# Fitting a nanobody to pyrimidine dimer DNA glycosylase

This site on pyrimidine dimer DNA glycosylase posed a problem of mixed chemistry. Its helices displayed nonpolar side chains among charged ones, so a binder had to cover greasy surface without leaving buried polar groups unpaired.

Target sequence: MRMWLVPPSHMCRKHLLGEHVELHMLLGTLKKGKSITGFLSGGLIDPCRMYKRHGELVREMERRGYAHNSPLTEEECTEALRDYDCSTAHIDINANALELRRRCRECARLIPPEAVQS

Starting nanobody: QVQLVESGGGLVQAGGSLRLSCAASGSTSSLDIVGWYRQAPGKERELVAAILLRGGDTYYADSVKGRFTISRDNAKNTVYLQMNSLKPEDTAVYYCAALDTRRGEAYWGQGTQVTVSS

Predicted complex (target, then binder):
Amino acid sequence: MRMWLVPPSHMCRKHLLGEHVELHMLLGTLKKGKSITGFLSGGLIDPCRMYKRHGELVREMERRGYAHNSPLTEEECTEALRDYDCSTAHIDINANALELRRRCRECARLIPPEAVQS
Amino acid sequence: QVQLVESGGGLVQAGGSLRLSCAASGSTSSLDIVGWYRQAPGKERELVAAILLRGGDTYYADSVKGRFTISRDNAKNTVYLQMNSLKPEDTAVYYCAALDTRRGEAYWGQGTQVTVSS
């Protein structure tokens, strides 16, 4: 699982849809009481940002005209994270933006150099 | 109450092809996203491909774009991953995952081993 946390407008369609899928997988895993410890290693997810990030992704998907009907409510997230320690996750958003530029030409076109170097 | 069973894994030479199947049973009518994850030894589980069942939109990881194709057969409640031009770095356990995003539920299969020899 991976949360980029890069501005959604800077992400190509592929990475935007991929992160949206990952957030739903994260919520569903937490609701079943499954451990997410293996997903936390490497600083790839921040579960406590799940609700806000989902809203950001959805707004950009709607702006682009992508069809979706995949609600994710604040109540669901709050309940699923009831026993989760939010201080355990750290995501380097600048490092994520650099990685997207390195691995994906489409994201590299959307992420201005000033956004990762300033 | 959804059960997912993967099949089609095995040993294959580099450059070869495999087709993975994910058969869903139980209360499957509310599922709206199906995906394939993979986990190589010592690495985190990563999303490889996903299909949004409503509308048919697909996602592919950068590492498999142009080589892998996700598809579905609604009559059989089965999702496929066609894997072409296989590379040794594709060696992993492949997991089927399904989402009921309206209920915030996620289901995992037990995994199928794919080994690509050089």

Numbering runs sequentially along each chain, not by an antibody scheme. All structures and binding effects were computed, so they are plausible estimates rather than measurements.

Initially, the binder's framework met target V21, E22 and M25. Its CDR2 loop reached target R13 and K14, while CDR3 lay along target H24 to K32. Each design was made from, and compared with, the incumbent, the best design so far.

## Design 1: Y59E and Y107G

With Y59E and Y107G, predicted binding suffered greatly. Binder Y59 had rested against target K14 and G18, and Y107 against target K32. Removing both rings may have cost that packing, but the variant could not be placed reliably.

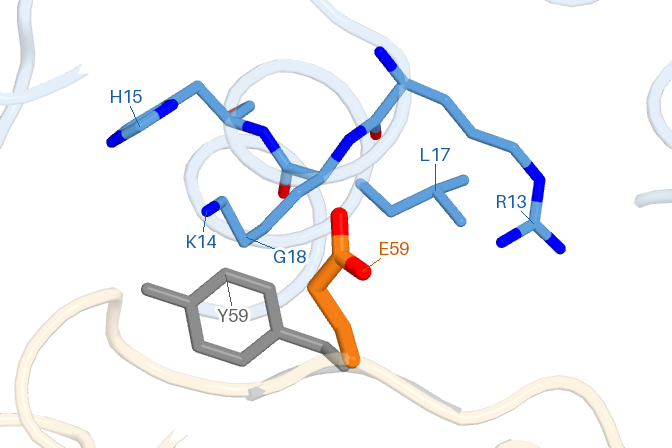
Y59E is overlaid on the earlier pose, with the old side chain gray, the new orange, and target R13, K14, H15, L17 and G18 blue. Dashes in these pictures mark polar contacts in a single prediction; a bond that most other predictions lack is treated as absent in the text.

## Design 2: G55V, D57E and L99Y

The predicted outcome for G55V, D57E and L99Y was a large gain. V55 reached target L17, where glycine had made no steady contact. The longer E57 kept the salt bridge to target R13 and also met L17. Y99 gave up leucine's contact with target M25 but hydrogen-bonded to H24. Any of these could have helped, and all three were carried forward.

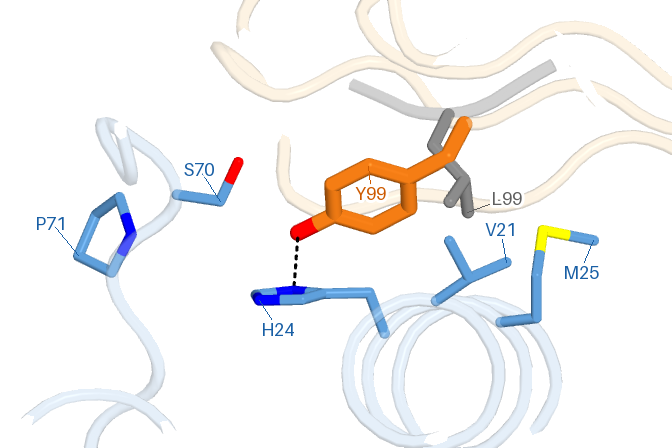
L99Y is shown with target V21, H24, M25, S70 and P71.

## Design 3: Y107W

In the prediction, Y107W appeared to compromise binding. Tryptophan lay against target K32 as tyrosine had, but binder G104 lost its backbone hydrogen bond to target K31. The larger ring may have shifted this version of the loop.

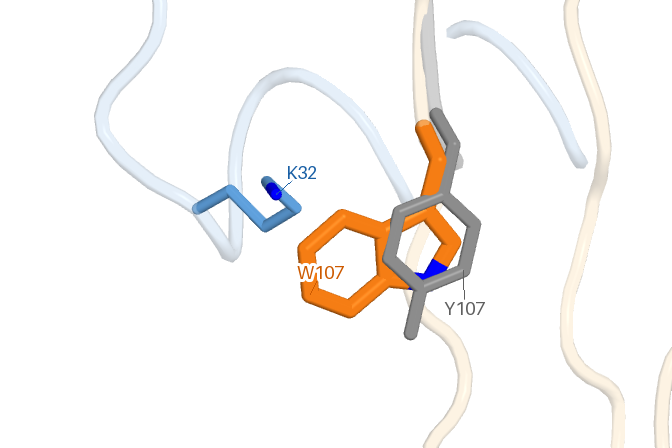
Y107W is shown beside target K32.

## Design 4: Y59F, Y99L and G104I

Modelled binding with Y59F, Y99L and G104I worsened sharply, and no dependable pose emerged. Y59F removed a hydroxyl near target K14 and G18, Y99L removed the hydrogen-bonding partner of target H24, and G104I added bulk where the backbone had bonded to target K31. Their effects could not be separated.

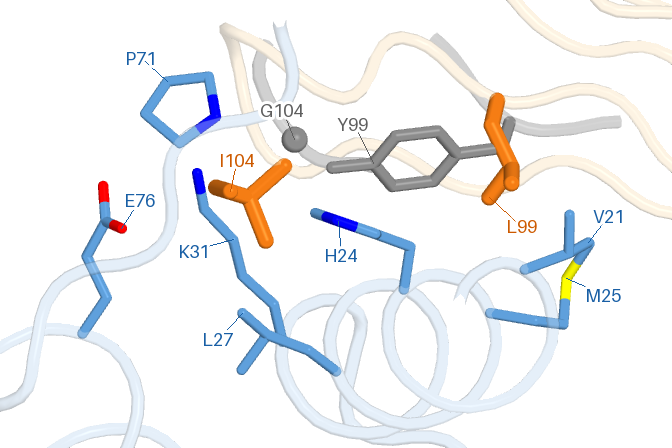
G104I and Y99L appear with target residues including H24, K31 and E76.

## Design 5: G104S

With G104S, predicted binding improved. Glycine had offered a backbone hydrogen bond to target K31. Serine instead nestled against that lysine and hydrogen-bonded to target E76, suggesting that a small hydroxyl donor suited the nearby carboxylate. This design became the incumbent.

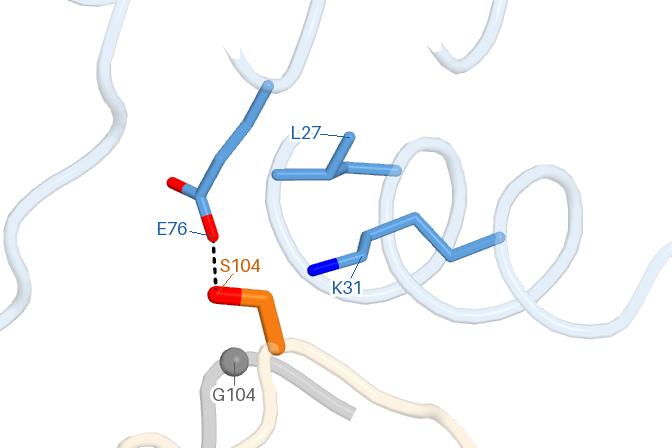
G104S is shown with target L27, K31 and E76.

## Design 6: Y99I and A106I

Against the incumbent, the computed outcome for Y99I and A106I was a large loss. I99 touched target H24 and M25 but could not supply tyrosine's hydrogen bond. I106 still met target M25 and G28, but alanine's backbone bond to G28 gave way to one with K32. Nonpolar bulk apparently made a poor substitute for the original bonds.

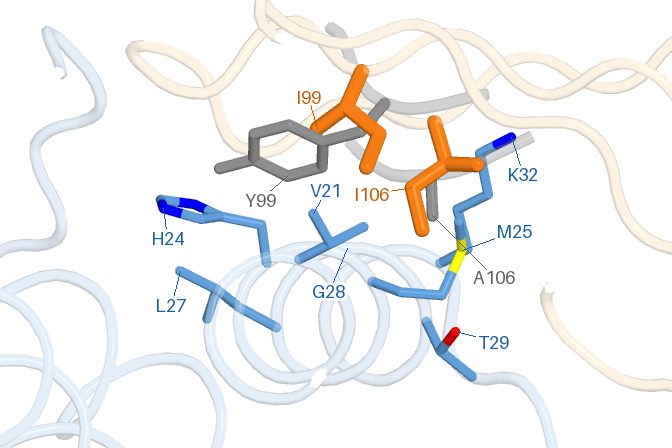
A106I and Y99I appear with target residues including H24, M25, G28 and K32.

## Design 7: E57I, Y99L and A106I

As modelled, E57I, Y99L and A106I appeared to compromise binding severely. They removed the charge paired with target R13, the hydroxyl near target H24 and the small side chain facing target G28. Without a trustworthy pose, the cause remained uncertain.

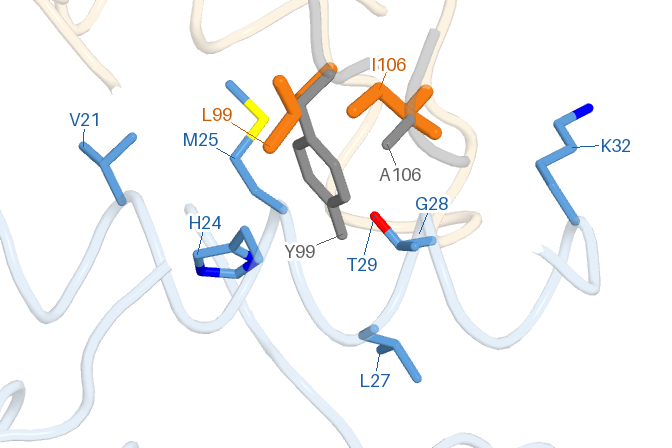
A106I and Y99L appear with target residues including H24, M25 and G28.

## Design 8: A98D

Predicted binding with A98D worsened. Both residues only grazed target M25, but binder E57 lost its packing against target R13 and L17, and binder D32 its hydrogen bond to target S70. The added charge may have disturbed the loops indirectly.

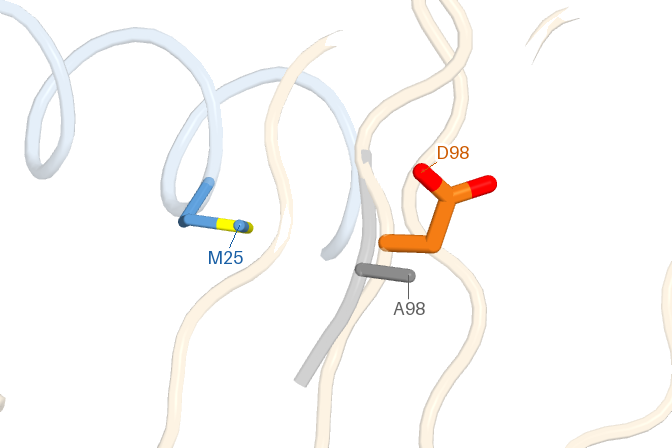
A98D is shown near target M25.

## Design 9: V55I, T101I and Y107H

With V55I, T101I and Y107H, computed binding suffered heavily. The isoleucines firmed up glancing contacts, I55 with target A67 and I101 with target S70 and P71. H107 exchanged packing against target K32 for a hydrogen bond. Elsewhere, binder D32 and L52 lost contacts with target S70 and V21, respectively, perhaps outweighing the additions.

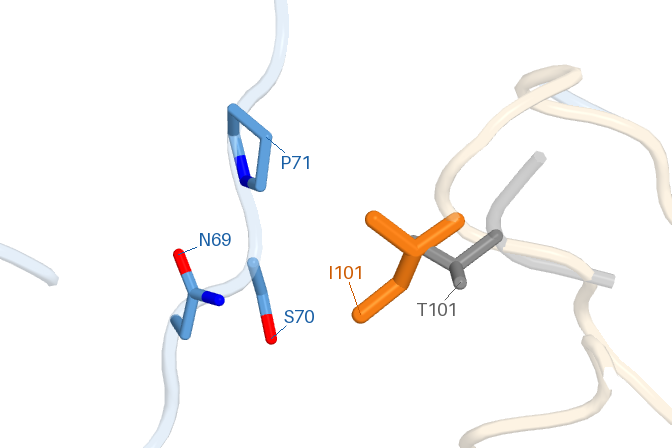
T101I is shown with target N69, S70 and P71.

## Design 10: E57D, S104A and A106P

The predicted outcome for E57D, S104A and A106P was a large loss, with no reliable pose. D57 shortened the reach toward target R13, and A104 lacked the hydroxyl for target E76. Proline has no amide hydrogen, so P106 may also have broken the backbone bond to target G28.

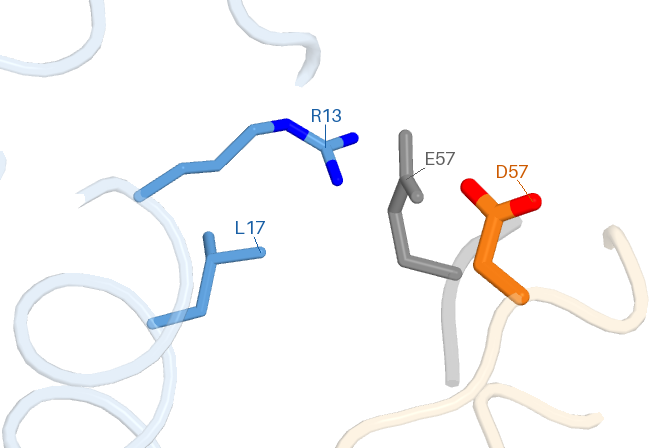
E57D is overlaid on the earlier pose beside target R13 and L17.

## Design 11: R54Y and E57F

In the prediction, R54Y and E57F appeared to boost binding. R54 had touched target N69, whereas Y54 spread across A67, H68 and N69. F57 surrendered the salt bridge but covered target R13, K14 and L17, plausibly because arginine and lysine offer hydrocarbon stems to a ring. Binder T101 also gained a hydrogen bond to the backbone of target N69. Both changes entered the incumbent.

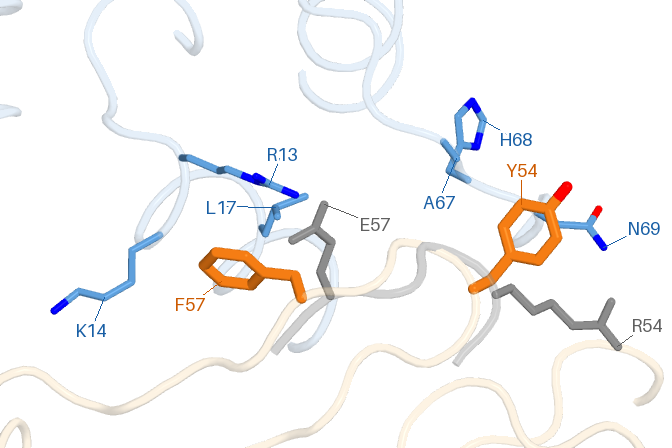
E57F and R54Y are shown with target R13, K14, L17, A67, H68 and N69.

## Design 12: V55A

Modelled binding with V55A held about level. Alanine lost valine's contact with target L17 and merely brushed R13 and A67. Binder L52 and F57 also covered that leucine in the incumbent, perhaps making valine dispensable. The incumbent kept V55.

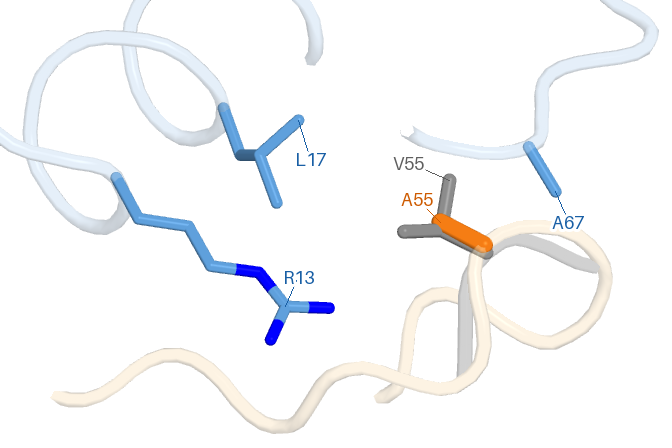
V55A is shown with target R13, L17 and A67.

## Design 13: Y54R, T101I and Y107W

With Y54R, T101I and Y107W, predicted binding suffered greatly. Arginine found no steady partner where tyrosine had covered target A67 to N69. I101 traded the hydrogen bond to target N69 for contact with S70, while W107 stayed against target K32. The hold on the target's loop seemed to have loosened.

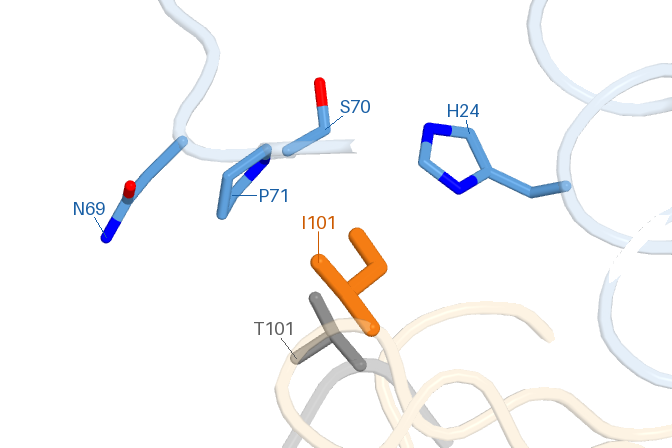
T101I is shown with target H24, N69, S70 and P71.

## Design 14: T101I and Y107W

The computed outcome for T101I and Y107W was roughly a wash, and the incumbent stood. I101 again exchanged target N69 for S70, now also touching P71, and W107 remained on target K32. Binder Y54 left target N69 but gained packing and a hydrogen bond with H20. Design 13 differed only by Y54R, which implicated that reversal in its large loss.

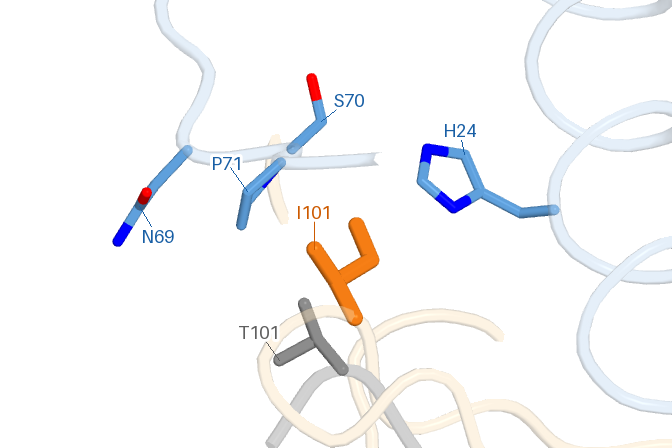
T101I appears beside target H24, N69, S70 and P71.

## Design 15: A106V

As modelled, A106V appeared to compromise binding severely. Valine still touched target M25 and G28, but its backbone bonded to K32 instead of G28. Binder S104, E105 and W108 lost contacts with target K31, K32 and T29, respectively. A helical glycine permits close approach, and the branched side chain probably pushed the binder's loop out of position.

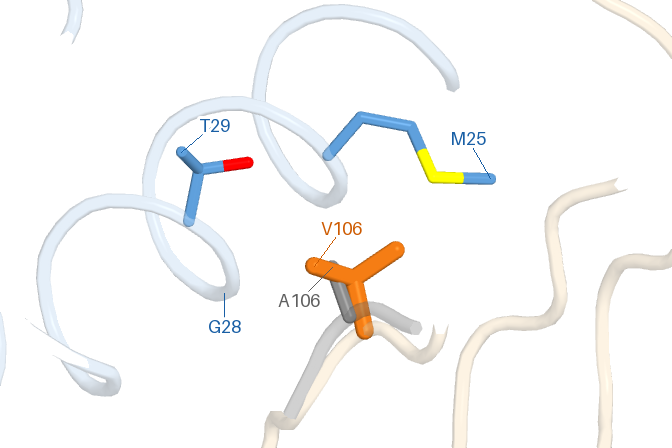
A106V is shown with target M25, G28 and T29.

## Design 16: V55I and A106L

Predicted binding with V55I and A106L worsened sharply. I55 met target A67 instead of L17. L106 touched target G28 but lost the backbone bond and the contact with M25. Framework hydrogen bonds from Y37 to target E22 and from R45 to target M1 and G38 also vanished, consistent with crowding at 106, although V55I may have contributed.

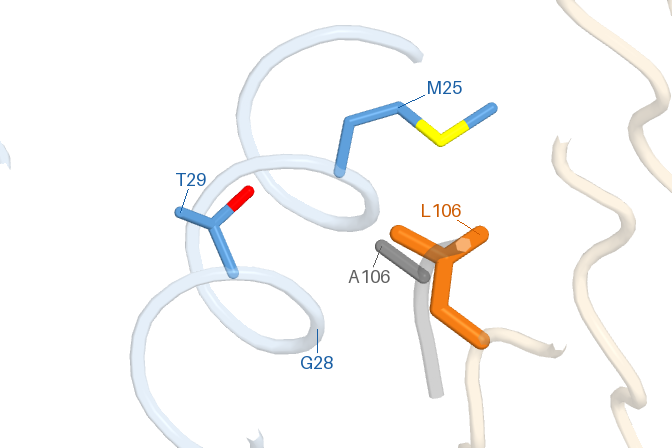
A106L is shown with target M25, G28 and T29.

## Design 17: R103G and Y107M

With R103G and Y107M, computed binding suffered heavily. Binder R103 had made a backbone hydrogen bond to target K31, and Y107 had leaned on target K32. Greater flexibility and the missing ring may have unsettled CDR3, but there was no credible pose to examine.

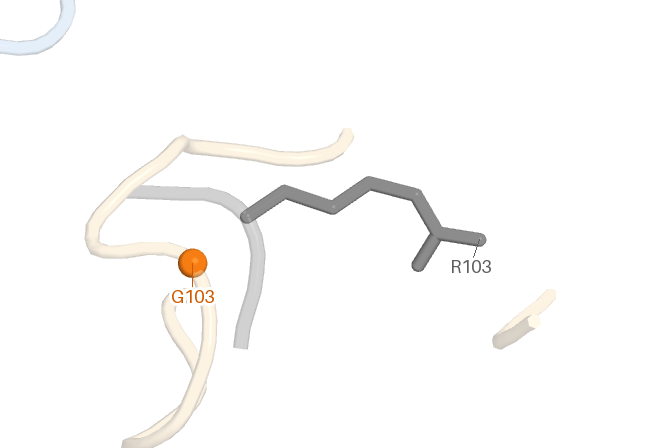
Binder R103G is shown, with no target residue close enough to draw.

## The combination of R54Y, G55V, D57F, L99Y and G104S

Design 11 was the overall best, with a confidently modelled interface and far better predicted binding than the start.

Final nanobody: QVQLVESGGGLVQAGGSLRLSCAASGSTSSLDIVGWYRQAPGKERELVAAILLYVGFTYYADSVKGRFTISRDNAKNTVYLQMNSLKPEDTAVYYCAAYDTRRSEAYWGQGTQVTVSS

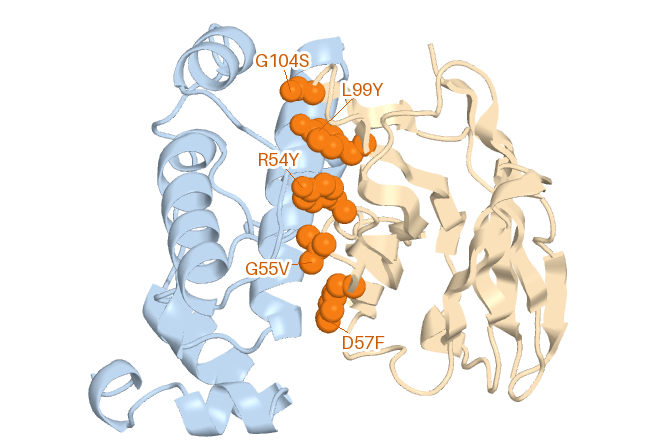
The final complex shows the target in pale blue and the binder in pale orange, with side chains that differ from the start as orange spheres.

The predictions favored aromatic residues in CDR2: Y54 against target A67 to N69, and F57, introduced alongside it, over target R13, K14 and L17. Position 55 tolerated valine or alanine. Binder Y59 lay against target K14 and G18, while the untested framework residues Y37, R45, L47, D62 and W108 supplied further contacts.

In CDR3, the predictions favored hydrogen-bonding side chains, with serine at 104 for target E76 and tyrosine at 99 for target H24, although Y99 was never tested alone. They disfavored aspartate at 98, and no design replacing Y107 came out ahead. Most consistently, they favored a small alanine at 106, close against target G28, since every design with a larger residue there fared far worse.